# Designing a minibinder against a DUF960 domain-containing protein

Target, a DUF960 domain-containing protein: MFDVNQNRFVTKAVQNIIPLELQQFLWLIIDCRKAAGDRLDYFQVFELRSDHEHQFVCNTQVSPPLQLEYKFTLNSKEVINCNVWLLDNGEYTTMLLPSDY

Starting binder: DETIYITFSDFLRILRRLREKFLESDSDIVKITIETENGQKIPIGMEREAFKRLAREYGELPDWEVR

The two are predicted to dock like this:
């Protein structure tokens, strides 16, 4: 799951809405979990929420059940409130919004 | 269910320290421990190929702390 050698794609919606710094942080989370030996589900959910100064990222998966929360401070003052998904289909990984599915 | 607090400065430090570790070693995977600005000690693992992908996208990592 999330093989380092797989191609990674983002949808046009993700490119337009999610700052690149935050996209890279989401990839970093998965790469760090994989290297730590975590069992990764093919479907990763990221709930992005903010409180004026901070960006919160909650990573969840169904199998095995897991929930990790990160507080990330962006250099920009823009904060993002949406859900982002990573989906591994065995050949490539896609970062997408629920509306893209 | 633990909240991890990472500033952008912490993120850049993580990338720089991973690079140093990969330059020192031929291993396909490295592990480091980072103390965040908030005082948390976070173990970080990284595969060499995943790091190469991240570094390629950033080129040389800029110093974002001077904004």
């Amino acid at each position: 799951m999330f093989d380092v050698n797989q191609n990674r794609f983002v949808t046009k919606a993700v490119q337009n809405i999610i700052p690149l710094e935050l996209q890279q942080f989401l990839w970093l989370i998965i790469d760090c979990r994989k290297a730590a030996g975590d069992r990764l589900d093919y479907f990763q959910v990221f709930e992005l929420r903010s409180d004026h100064e901070h960006q919160f990222v909650c990573n969840t998966q169904v199998s095995p059940p897991l929930q990790l929360e990160y507080k990330f401070t962006l250099n920009s003052k823009e904060v993002i409130n949406c859900n982002v998904w990573l989906l591994d289909n065995g050949e490539y990984t896609t970062m997408l919004l629920p509306s893209d599915y | 269910d633990e909240t991890i607090y990472i500033t952008f400065s912490d993120f850049l430090r993580i990338l720089r320290r991973l690079r140093e570790k990969f330059l020192e070693s031929d291993s396909d995977i490295v592990k480091i421990t980072i103390e965040t600005e908030n005082g948390q000690k976070i173990p970080i693992g990284m595969e060499r190929e995943a790091f190469k992908r991240l570094a390629r996208e950033y080129g040389e990592l800029p110093d974002w702390e001077v904004r």

All structures and changes in binding described here come from computation, not experiment.

## The first strand and its surroundings

Binder Asp1, in the N-terminal loop, only grazes target Gln67. What does Asp1→Asn do?

Result: The variant outperforms the start in silico, and Asn1 is carried forward. It makes no steady contact itself, though binder Thr3, Phe8 and Phe11 gain contacts with target Glu69, Thr73 and Phe72, respectively. Removing a negative charge near Glu69 may help.

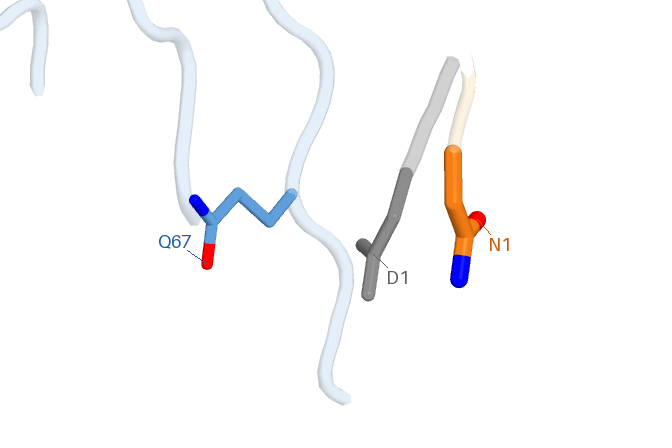
Asp1→Asn beside target Gln67, with the old side chain gray, the new one orange and the target blue. Only one of the repeated predictions is pictured each time, with dashes for its possible hydrogen bonds; the text counts only contacts that most of the models share.

Binder Ile6 lies against target Phe25 and Phe72 and pairs its backbone with Lys71 and Thr73. Binder Gly45 skims target Asp31, Cys32 and Ala35. How do Ile6→Tyr and Gly45→Phe fare together?

Result: Predicted binding is far weaker than for the best design so far, and the binder cannot be placed reliably. Either ring could crowd the interface.

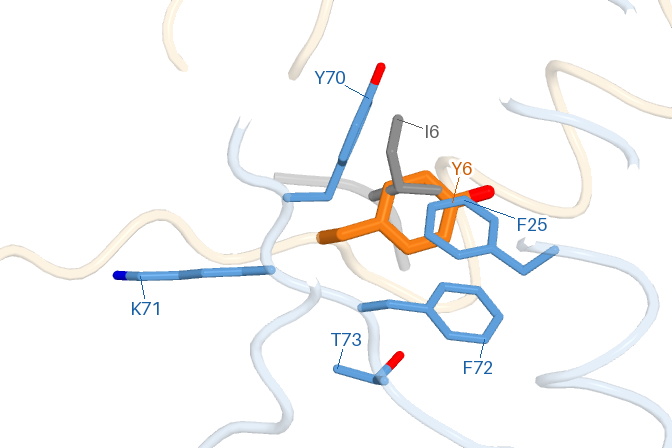
Ile6→Tyr overlaid on the earlier pose, with target Phe25 and Tyr70 through Thr73.

## The helices and neighbouring strands

Binder Ile29, in the second strand, brushes target Ala35, while binder Tyr58, in the second helix, rests on target Gln24. What follows from Ile29→Val with Tyr58→His?

Result: The pair underperforms in silico. His58 stays against Gln24 and adds a hydrogen bond to it, and binder Glu47 meets target Lys34. However, binder Thr3 loses its packing against target Glu69, and binder Phe8 a hydrogen bond to target Thr73, which may outweigh those gains.

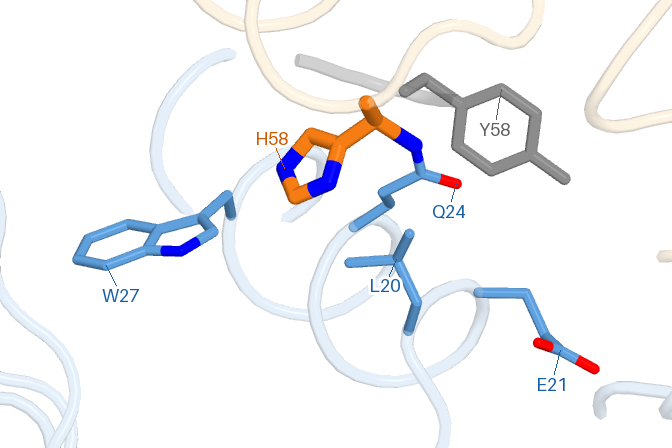
Tyr58→His with target Leu20, Glu21, Gln24 and Trp27.

In the first helix, binder Phe8 contacts target Glu21 and Asn75 and makes a backbone hydrogen bond to Thr73. What is the effect of Phe8→Leu?

Result: The variant is predicted to bind more weakly. Leu8 scarcely reaches Thr73, suggesting that an aromatic ring covers this patch better.

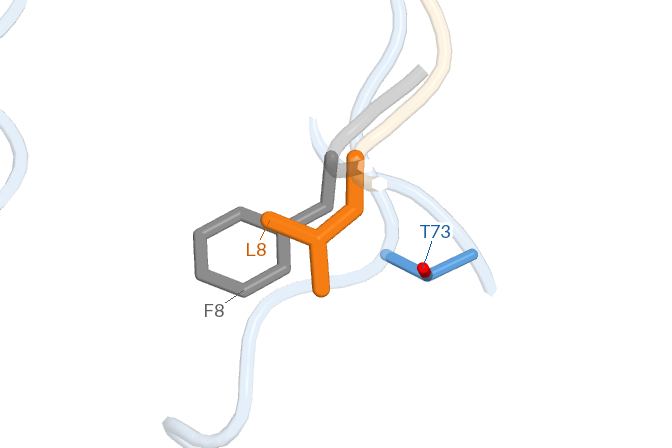
Phe8→Leu near target Thr73, with the old binder overlaid on the new pose.

Binder Ile4 pairs its backbone with target Glu69 and Lys71 and leans on Tyr70. Binder Ala50 sits against target Asp31. What happens with Ile4→Leu and Ala50→Arg?

Result: This variant greatly underperforms in silico, and its placement is uncertain. Arginine might lack room despite the attractive charge of Asp31, or leucine might suit the strand less than β-branched isoleucine does.

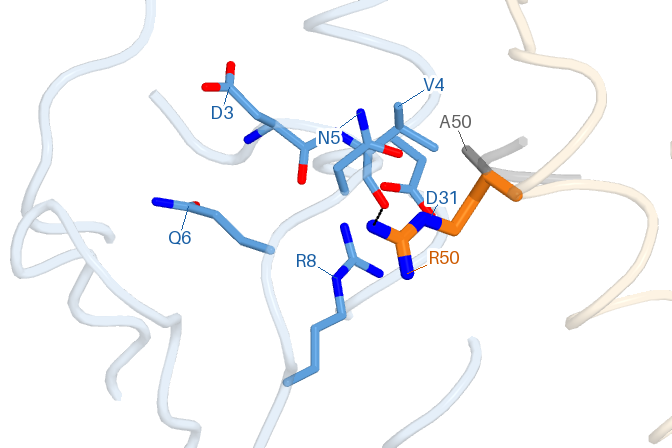
Ala50→Arg with target Asp3 through Gln6, Arg8 and Asp31.

## The third strand

Binder Gly45 has only glancing contact with target Asp31, Cys32 and Ala35. How does Gly45→Ala compare?

Result: The variant is predicted to bind more tightly, so Ala45 joins Asn1 in the best design so far. Ala45 nestles against target Ala35 and Ala36, although binder Phe8 loses a hydrogen bond to target Thr73. The added methyl group probably fills a small gap beside the target helix.

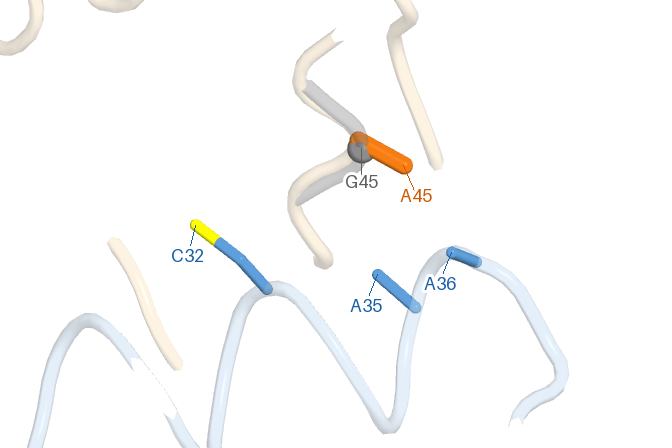
Gly45→Ala with target Cys32, Ala35 and Ala36.

Next door, binder Met46 lies against target Asp31. What does Met46→Arg do?

Result: Computed binding is much weaker, and no dependable bound arrangement emerges. A nearby aspartate does not guarantee a salt bridge, and burying arginine's bulky, charged tip may cost too much.

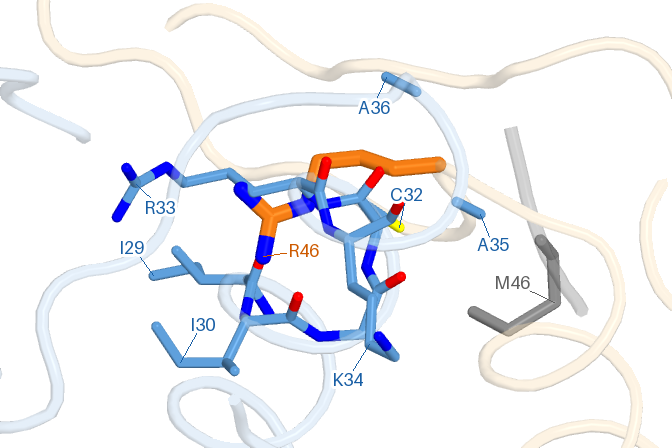
Met46→Arg overlaid on the earlier pose, with target Ile29 through Ala36.

## Either end of the first strand

Binder Thr7, in a loop, lightly touches target Phe72 and Thr73. How does Thr7→Arg fare?

Result: It underperforms by a wide margin in silico. Arg7 finds no steady partner, binder Ile6 loses target Phe72 and its backbone bond to Thr73, and binder Phe8 leaves target Glu21. Threonine may help hold its neighbours in position.

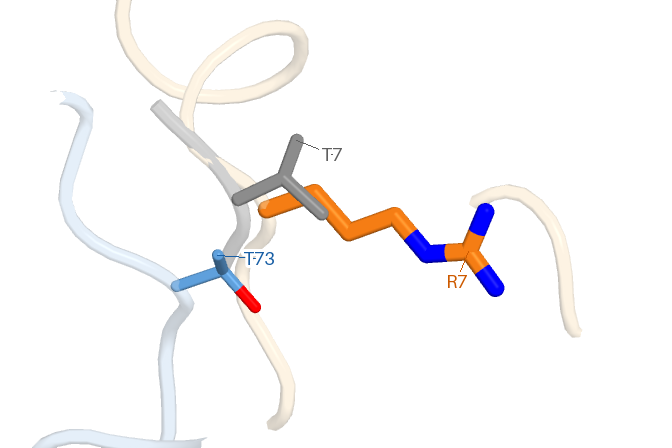
Thr7→Arg beside target Thr73.

Binder Glu2 grazes target Glu69, while binder Phe8 contacts target Glu21 and Asn75 and pairs its backbone with Thr73. What comes of Glu2→Pro with Phe8→Tyr?

Result: The pair outperforms the best design so far in silico, and both substitutions are kept. Tyr8 retains the Thr73 and Asn75 contacts, and Pro2 still only grazes Glu69. Binder Asn1 now hydrogen-bonds to the backbone of target Gln67, while binder Glu47 and Leu54 lose contact with target Val4 and Leu28, respectively. Proline may stiffen the terminus and relieve charge repulsion, but either substitution could be responsible.

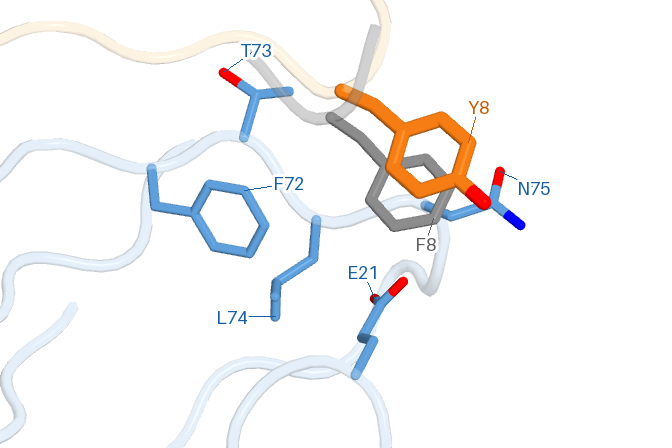
Phe8→Tyr with target Glu21 and Phe72 through Asn75.

Binder Pro2 hardly meets target Glu69, whereas binder Thr3 hydrogen-bonds to it and fits against target Glu69, Tyr70 and Lys71. What do Pro2→Arg and Thr3→Tyr do?

Result: The variant is predicted to bind far more weakly and has no well-defined position on the target. Losing threonine's compact fit or proline's rigidity could explain this.

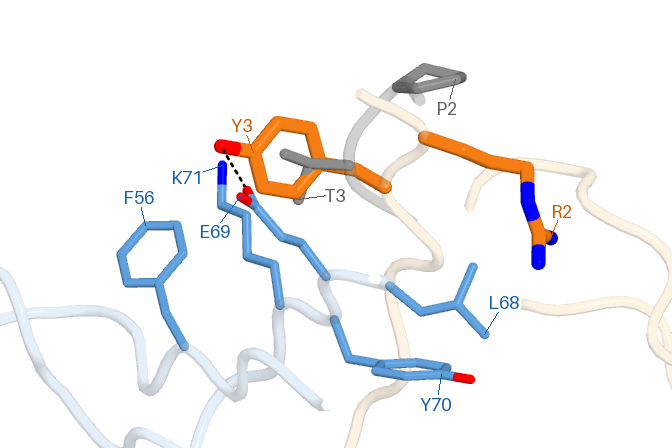
Pro2→Arg and Thr3→Tyr with target Phe56 and Leu68 through Lys71.

## Across the strands and the N-terminal loop

Binder Ile4 bonds to the backbone of target Glu69 and Lys71 and touches Tyr70. Binder Ala45 meets target Ala35 and Ala36. How does Ile4→Leu fare with Ala45→Leu?

Result: In silico, the variant underperforms severely, with no reliable docking arrangement. The space at position 45 may be too small for leucine, but Ile4→Leu also appeared in an earlier large loss, so the cause is unresolved.

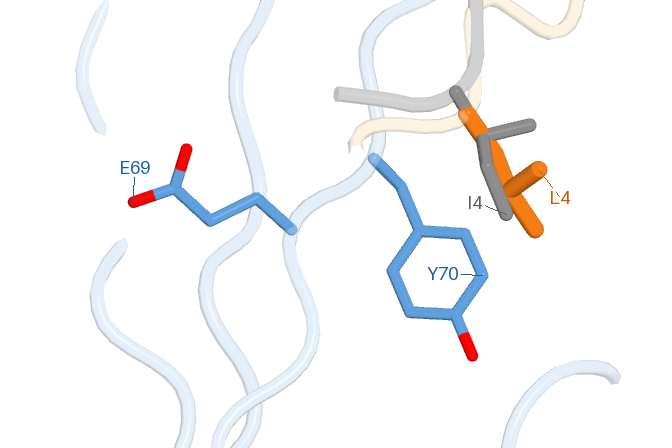
Ile4→Leu with target Glu69 and Tyr70.

Binder Ile29 just reaches target Ala35. What does Ile29→Val do on its own?

Result: Predicted binding falls sharply, and the binder's placement becomes uncertain. So slight a contact does not explain this. Isoleucine might support the binder's fold, although valine allowed a defined complex in the earlier variant with His58.

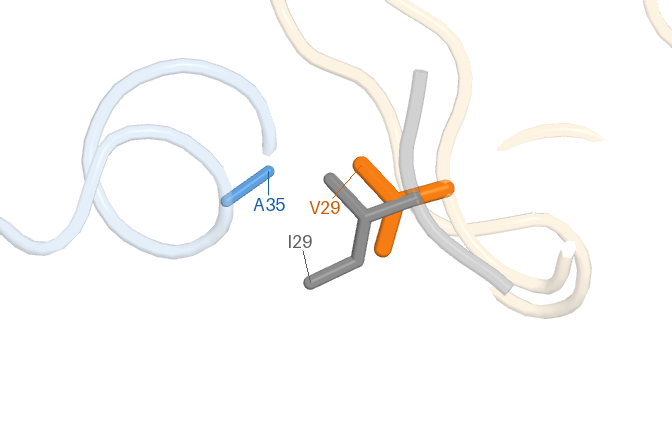
Ile29→Val beside target Ala35.

Binder Thr3 hydrogen-bonds to target Glu69 and lies along Glu69 through Lys71. What about Thr3→Asn?

Result: The variant is expected to bind much more weakly. Asn3 holds no steady contact, the binder shifts, and its Tyr8 loses the backbone bond to target Thr73. Threonine's branched shape and hydroxyl placement seem to matter beyond polarity alone.

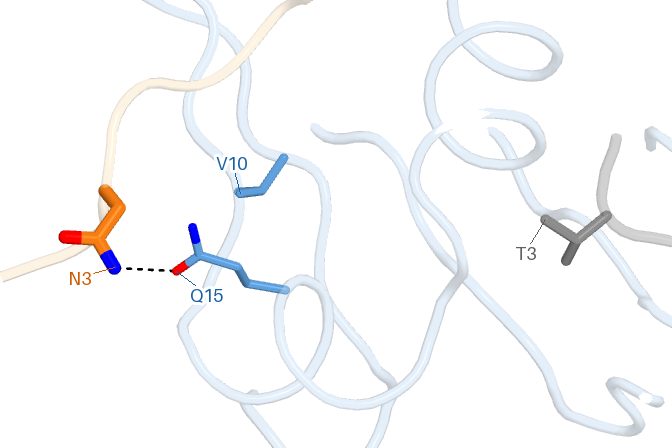
Thr3→Asn with target Val10 and Gln15, the old binder overlaid on the new pose.

Binder Tyr5 rests on target Lys71. What changes with Tyr5→Glu?

Result: The two designs perform about equally in silico, and Tyr5 stays. Glu5 also lies against Lys71, where charge attraction may make up for the missing ring.

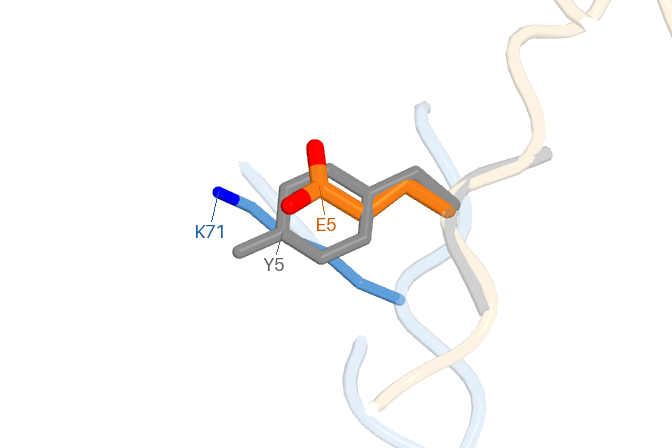
Tyr5→Glu beside target Lys71.

Binder Met46 contacts target Asp31. How does Met46→His compare?

Result: Histidine underperforms methionine in silico, despite touching both Asp31 and target Cys32. A flexible, nonpolar chain may fit here better than a rigid, polar ring.

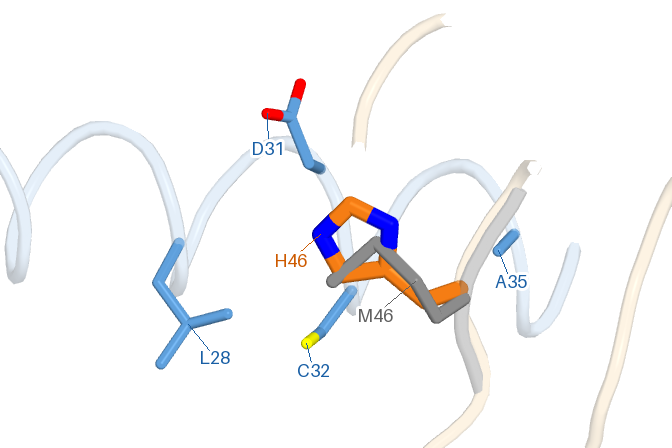
Met46→His with target Leu28, Asp31, Cys32 and Ala35.

## The target's N-terminal loop and pairing strand

Binder Glu49, in the second helix, sits against target Val4. What is the effect of Glu49→Asp?

Result: Modelled binding is far weaker. Asp49 still touches Val4, so the contacts offer no explanation. Aspartate's lower helix propensity is one possibility.

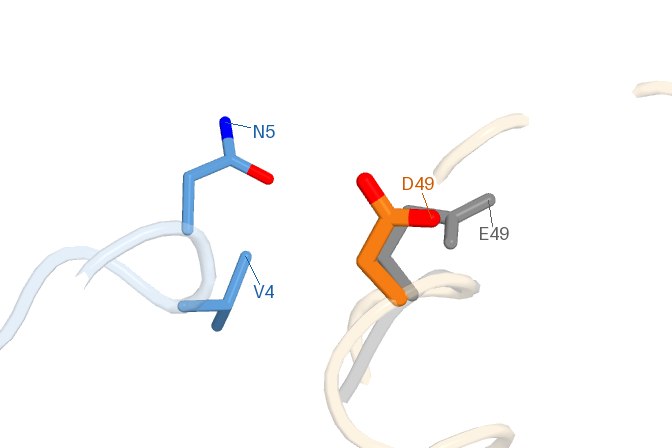
Glu49→Asp with target Val4 and Asn5.

Binder Ile4 pairs with the backbone of target Glu69 and Lys71 and rests against Tyr70. What does Ile4→Trp do?

Result: The variant underperforms heavily in silico. Trp4 keeps those contacts, and binder Tyr5 even gains packing and a hydrogen bond with target His54. The cause is unclear, though the large ring may strain the fit.

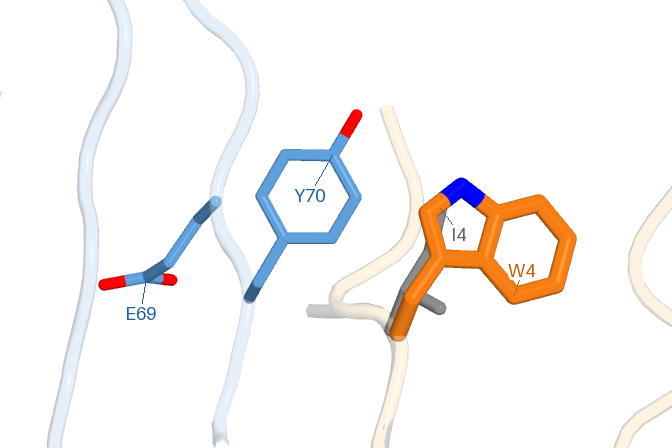
Ile4→Trp with target Glu69 and Tyr70.

Binder Thr7 skims target Phe72 and Thr73, and binder Ile29 brushes target Ala35. How do Thr7→Gln and Ile29→Tyr fare?

Result: Much weaker binding is predicted, with no trustworthy model of the complex. Both substitutions remove β-branched residues that may support the binder's shape, and their effects cannot be separated.

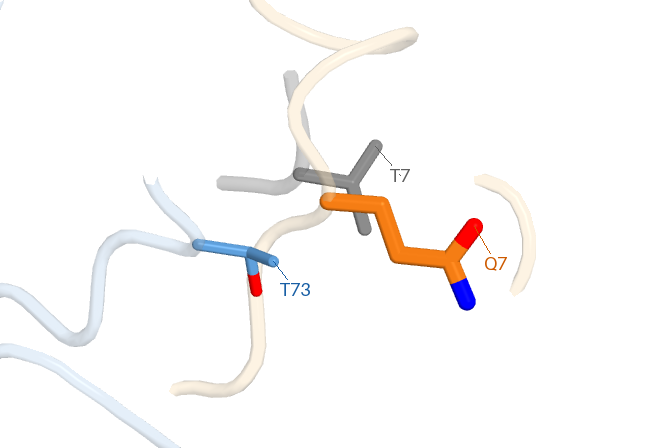
Thr7→Gln overlaid on the earlier pose, beside target Thr73.

## The whole interface

The best design overall carries Asp1→Asn, Glu2→Pro, Phe8→Tyr and Gly45→Ala. It is predicted to bind far more tightly than the start, through a confidently modelled interface.

Its sequence: NPTIYITYSDFLRILRRLREKFLESDSDIVKITIETENGQKIPIAMEREAFKRLAREYGELPDWEVR

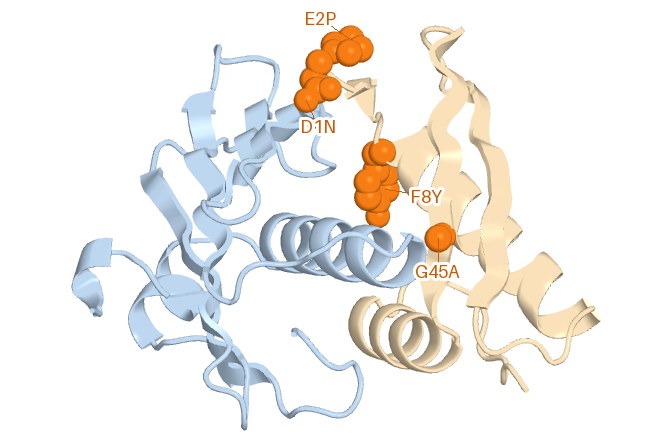
The final complex, with the target pale blue, the binder pale orange and side chains that differ from the start as orange spheres.

The predictions favor a binder whose backbone at positions 4, 6 and 8 pairs with target Glu69, Lys71 and Thr73. Along this stretch they prefer β-branched Thr3, Ile4 and Thr7, with Ile6 against target Phe72 and an aromatic residue at position 8. Position 5 accepts tyrosine or glutamate, and the preferred N-terminus has no acidic side chains.

Against the target helix bearing Asp31 and Ala35, they favor a small alanine at binder position 45 and methionine at 46, with Ile29 retained nearby. The binder's second helix completes the interface, setting Glu49, Ala50 and Tyr58 against target Val4, Asp31 and Gln24, respectively.

The predictions argue against arginine at binder positions 7 and 46, tryptophan at 4, and shortening Ile29 or Glu49. Bulky residues at 6, 45 and 50 also look unfavorable, although that evidence comes only from paired substitutions.